Researcher: The target is adenylate kinase from Crateriforma conspicua, an enzyme that transfers phosphate between adenine nucleotides, and the binder is a nanobody.

Target sequence: MNASNRRGVDHNDAPVFRIVFIGPPGAGKGTQCRRLSERLSIPHLSTGEMLRATKDGSEVGALVASHIDGGRLAPDDLVMKILTRRLEKADCSSGYLLDGFPRNVQQARLMDDYLSSQDEQLTHVISLCVPQEILIERLARRAETEDRDDDTDETIRVRLEIFESQTRPVLDYYRQSGILTDVDGTGTMDEVSQRLLACVV

Starting nanobody: EVQLVESGGGLVQTGDSLRLSCAASGSIPPDSVMAWFRQAPGKQRELVARVSWLGITYYADFAKVRFTISRDTAKQTVYLQMSSLRPEDTAVYYCAVIDVDRSYWGQGTQVTVSS

Where is the site?

Modeller: It centres on the target's helical stretch from E154 to Q166, with neighbouring loops that include P25 and R103. Nanobody residues are numbered sequentially, without an antibody numbering scheme. All structures and outcomes here are computed predictions, with no experimental measurement behind them.

Researcher: The first variant is D31->A/R50->Y. In the binder, D31 of CDR1 rests against the target's Q166, while R50 of CDR2 touches V158 and forms a salt bridge with E161. What happens?

Modeller: The pair is predicted to be tolerated, with no clear gain, so the starting design stays. A31 still touches Q166. Y50 keeps the V158 contact and hydrogen-bonds to E161, which may compensate for the lost salt bridge.

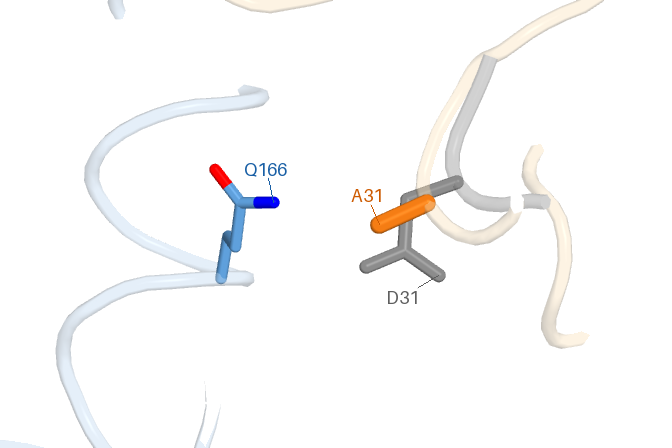
D31->A beside the target's Q166, with the old side chain gray, the new one orange and target residues blue. Dashes in these pictures mark polar contacts in a single prediction; a bond that most other predictions lack is treated as absent in the text.

Researcher: What about V33->P/D99->E? V33 in CDR1 lies against the target's V158 and I162, and D99 in CDR3 pairs with its R103.

Modeller: This ranks lower, and the nanobody has no reliable placement. Proline could distort the backbone, or the longer glutamate could fit poorly, but their effects cannot be separated.

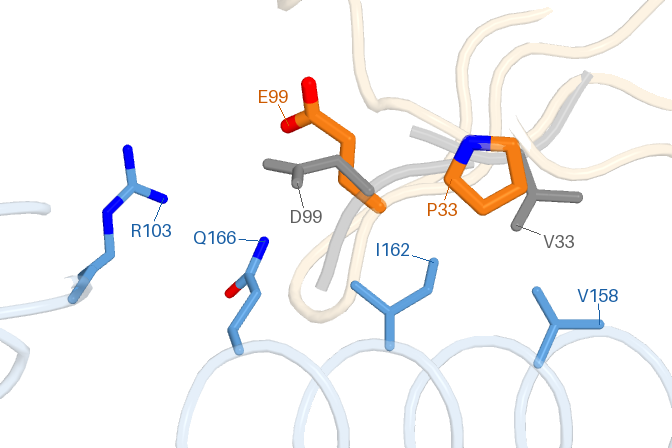
V33->P/D99->E overlaid on the earlier pose, with target residues R103, V158, I162 and Q166.

Researcher: Next is P30->S/S103->P. P30 in CDR1 contacts the target's L73, and S103 in CDR3 only grazes D150 and R159.

Modeller: Predicted binding is much stronger, making this the best design so far. S30 has no consistent contact, but P103 settles against the target's D150, D151 and T155. The binder's R102 gains a salt bridge with D150, and its W105 hydrogen-bonds to that residue's backbone. Proline may hold CDR3 in a suitable shape, though this variant alone cannot assign the credit.

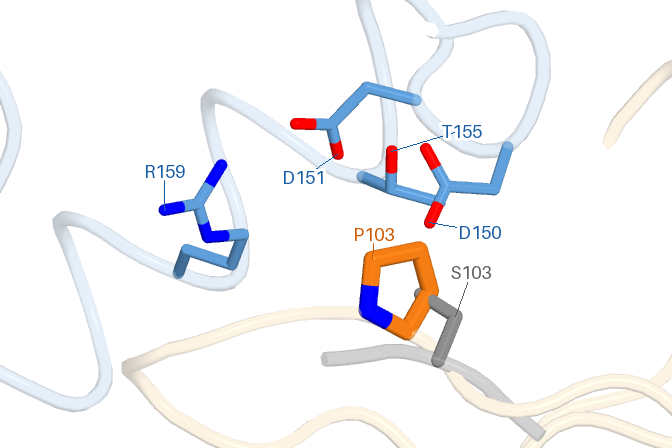
S103->P with target residues D150, D151, T155 and R159.

Researcher: On that design, how does R50->Y/R102->H fare? These arginines pair with the target's E161 and D150, respectively.

Modeller: It is predicted to be severely damaging, leaving the docking uncertain. Y50 is tolerated in the first variant, so suspicion falls on histidine, which is shorter than arginine and mostly uncharged.

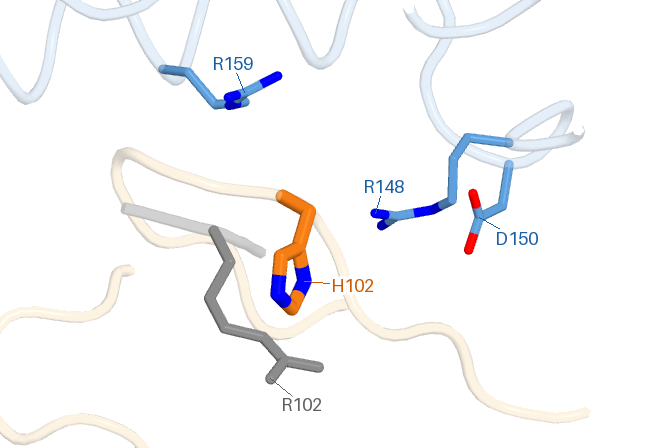
R102->H with target residues R148, D150 and R159.

Researcher: And R102->I alone, at the position that pairs with the target's D150?

Modeller: Predicted affinity decreases sharply, and no dependable pose emerges. A branched hydrophobic side chain probably suits this charged patch poorly.

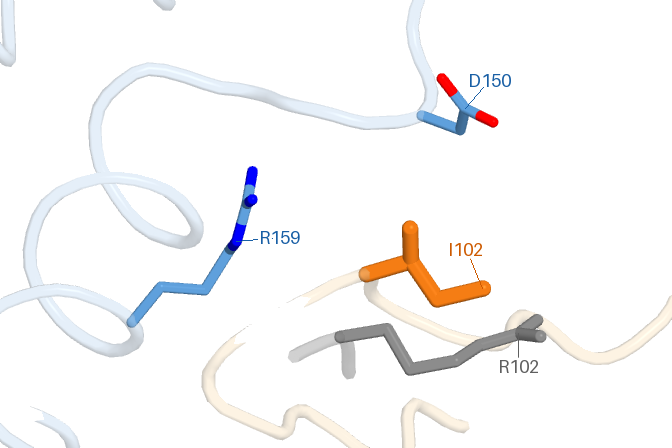
R102->I with target residues D150 and R159.

Researcher: Consider D31->S/P103->Y. D31 now hydrogen-bonds to the target's Q166, and P103 sits against D150, D151 and T155.

Modeller: The variant ranks far lower, with its position on the target unresolved. Since alanine is tolerated at 31, the likelier cause is swapping a compact, rigid proline for a bulky tyrosine.

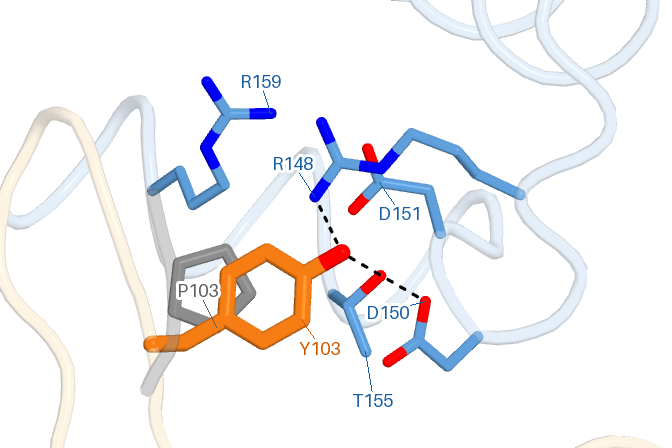
P103->Y with target residues R148, D150, D151, T155 and R159.

Researcher: What does I28->F/R50->N do? I28 in CDR1 just brushes the target's L73, while R50 reaches V158 and E161.

Modeller: It is predicted to impair binding greatly, and yields no trustworthy complex. Asparagine may be too short to span the distance that arginine and tyrosine cover, although the larger phenylalanine could also be responsible.

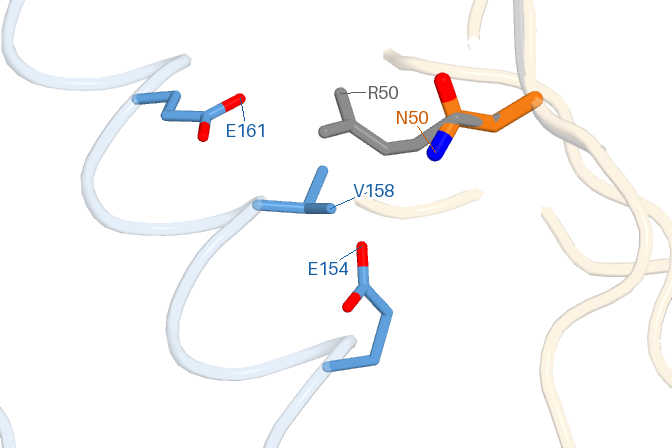
R50->N overlaid on the earlier pose, with target residues E154, V158 and E161.

Researcher: Then comes D101->K, in CDR3. The backbone of D101 hydrogen-bonds to the target's R159.

Modeller: Predicted binding is far weaker, without a settled pose. Lysine has the same backbone groups, so charge reversal is a plausible cause: it would put a positive side chain near the target's R103 and R159.

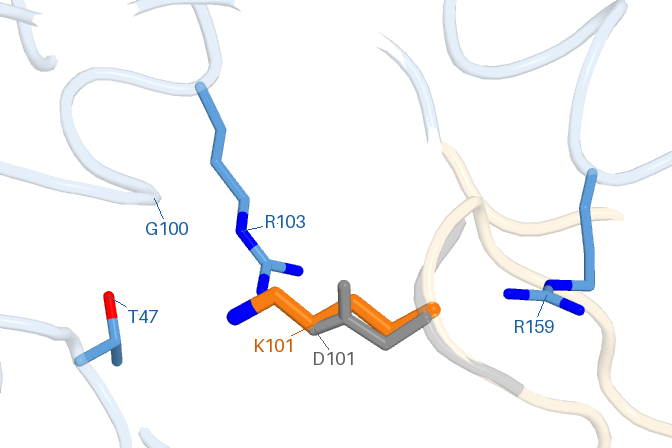
D101->K overlaid on the earlier pose, with target residues T47, G100, R103 and R159.

Researcher: How about P29->E? This CDR1 proline makes only slight contact with the target's L73.

Modeller: The replacement is predicted to be advantageous and is carried forward. E29 forms a salt bridge with the target's R103, while the binder's D99 loses its own, and W105 gains contact with the target's T152. Glutamate may simply be better placed to meet that arginine.

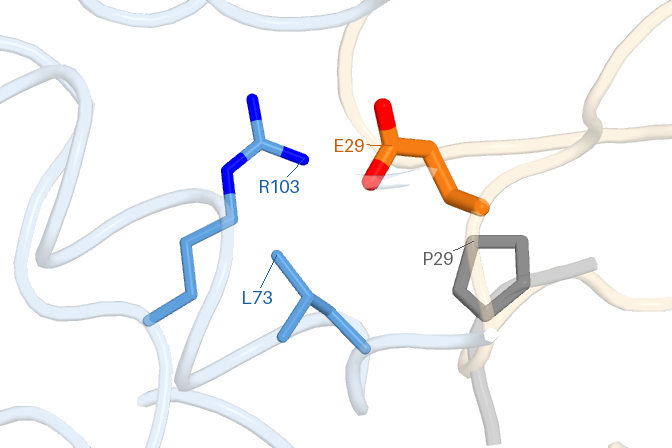
P29->E with target residues L73 and R103.

Researcher: Now take W53->Q/R102->K. W53 in CDR2 lies on the target's I162 and S165, and R102 pairs with D150.

Modeller: It ranks about level, so the best design so far is unchanged. Q53 makes no lasting contact, K102 sits near the target's similarly charged R148, and W105 leaves T152. The contacts do not explain why this costs so little. They suggest that neither the tryptophan at 53 nor the D150 salt bridge is indispensable, and that a long, positive side chain may suffice at 102.

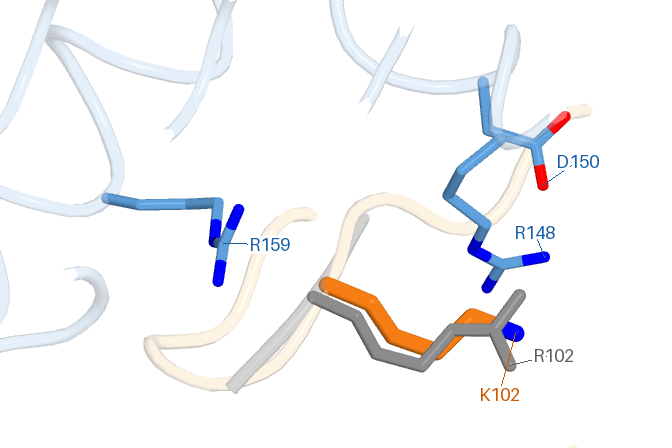
R102->K with target residues R148, D150 and R159.

Researcher: What of E29->D/V100->Y? E29 pairs with the target's R103. V100 in CDR3 nestles against P25 and F163, with its backbone hydrogen-bonded to R159.

Modeller: There is a large decrease in predicted affinity, and the binding geometry becomes unclear. Aspartate may fall short of the arginine, tyrosine may crowd the space valine fills, or both.

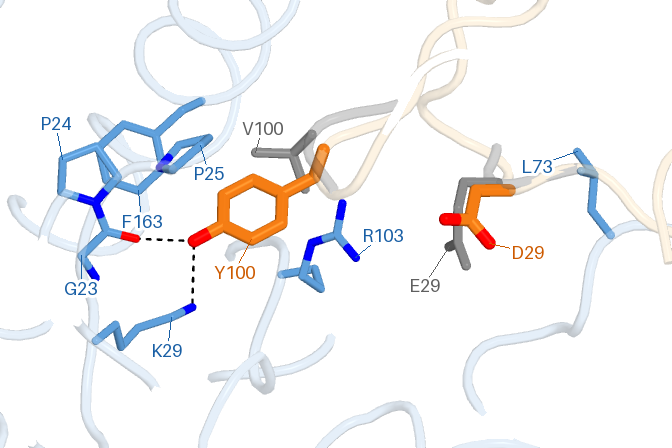
E29->D/V100->Y with target residues including P25, L73, R103 and F163.

Researcher: And V100->E/R102->Q, changing the residue against the target's P25 and F163 along with the partner of D150?

Modeller: That ranks lower. E100 retains valine's contacts, touches the target's R103 and hydrogen-bonds to T167, while Q102 only skims R159. The binder's D31 trades its Q166 hydrogen bond for contact with I162, W53 picks up Q166, and W105 loses T152. Placing a charge against hydrophobic residues, or removing the positive charge at 102, may outweigh the added contacts.

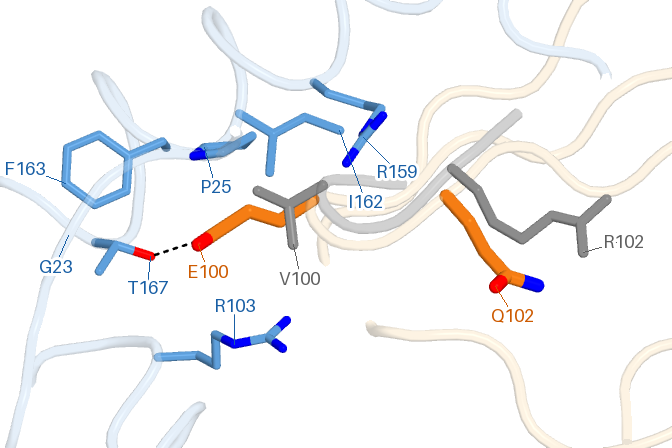
V100->E/R102->Q with target residues including P25, R103, R159, F163 and T167.

Researcher: How does R50->N/V100->Y do? R50 now pairs with the target's E154 as well as E161 and touches V158, while V100 sits against P25 and F163.

Modeller: The combination is predicted to be highly damaging, and no convincing arrangement is found. Both replacements also appear in other variants that rank far lower, but neither appears alone, so the blame stays uncertain.

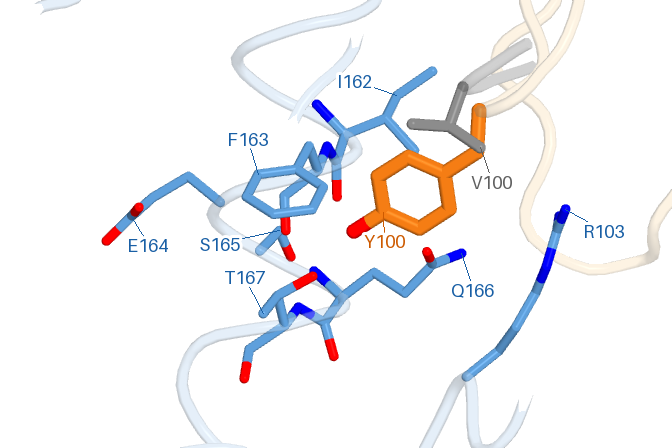
V100->Y overlaid on the earlier pose, with target residues including R103, I162, F163 and T167.

Researcher: What about P103->S, restoring the starting residue where proline meets the target's D150, D151 and T155?

Modeller: It ranks much lower. Serine hydrogen-bonds with D150 and D151 and still touches T155, though W105 loses T152. This isolates position 103 and supports proline as a major source of the earlier gain. Its rigidity and fit apparently matter more than serine's extra hydrogen bonds.

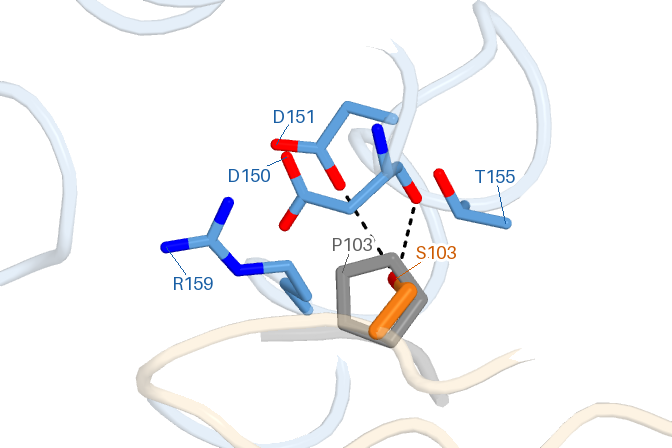
P103->S with target residues D150, D151, T155 and R159.

Researcher: Take D31->N/I56->T. D31 hydrogen-bonds to the target's Q166, and I56 in CDR2 has no regular contact with the target.

Modeller: These are predicted to improve binding, and the variant becomes the best design so far. N31 only lightly touches I162 and Q166, and T56 makes no persistent contact. The contacts offer no explanation, and neither replacement can be credited alone.

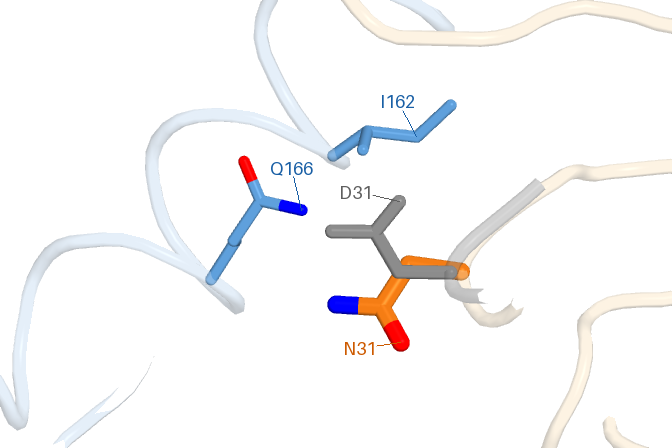
D31->N with target residues I162 and Q166.

Researcher: And D101->N/P103->Y? Here D101 has a salt bridge with the target's R103 and a backbone hydrogen bond to R159, while P103 rests on D150, D151 and T155.

Modeller: Predicted binding weakens drastically, and the pose is no longer well defined. Losing the negative charge and losing the proline could each contribute, consistent with the single replacements at those positions.

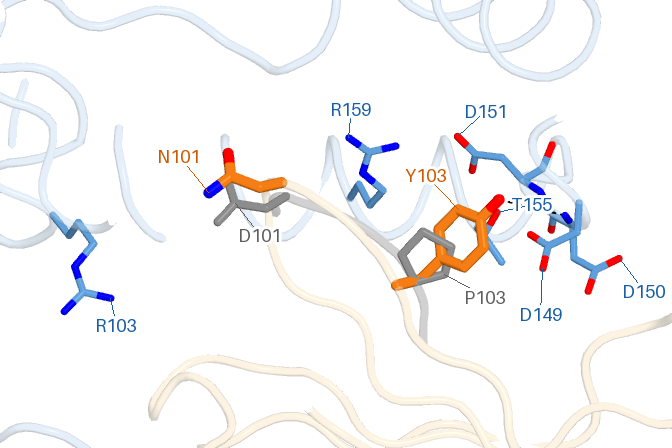
D101->N/P103->Y with target residues including R103, D150, D151, T155 and R159.

Researcher: Which design is best overall?

Modeller: The one carrying P29->E/P30->S/D31->N/I56->T/S103->P. It ranks far higher than the start, and its interface is predicted with confidence.

Final sequence: EVQLVESGGGLVQTGDSLRLSCAASGSIESNSVMAWFRQAPGKQRELVARVSWLGTTYYADFAKVRFTISRDTAKQTVYLQMSSLRPEDTAVYYCAVIDVDRPYWGQGTQVTVSS

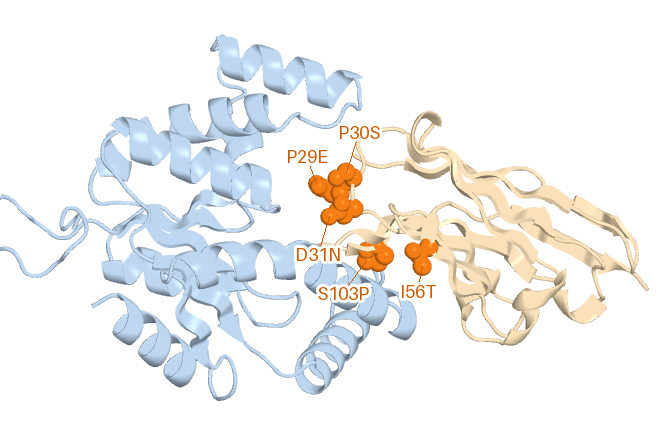
The whole final complex, with the target pale blue, the binder pale orange and side chains that differ from the start as orange spheres.

Researcher: So what does this target want from a binder?

Modeller: The predictions favor proline at binder position 103, against the target's D150, D151 and T155, with W105 alongside. They favor acidic residues facing the target's R103, namely glutamate at 29 and aspartate at 101, and a compact hydrophobic valine at 100 against P25 and F163.

Along the target's helix, the binder's V33, F37, L47, W53 and I98 provide nonpolar contact, although W53 appears replaceable and F37, L47 and I98 are never varied. Position 50 seems to need a long side chain that reaches the target's E161, and arginine also reaches E154. Position 102 does best with arginine or lysine, even though it is not among the final design's main contacts.

The clearest replacements to avoid are serine at 103, lysine at 101 and isoleucine at 102. Tyrosine at 100 or 103 and asparagine at 50 also look unfavorable, though that evidence comes only from paired replacements.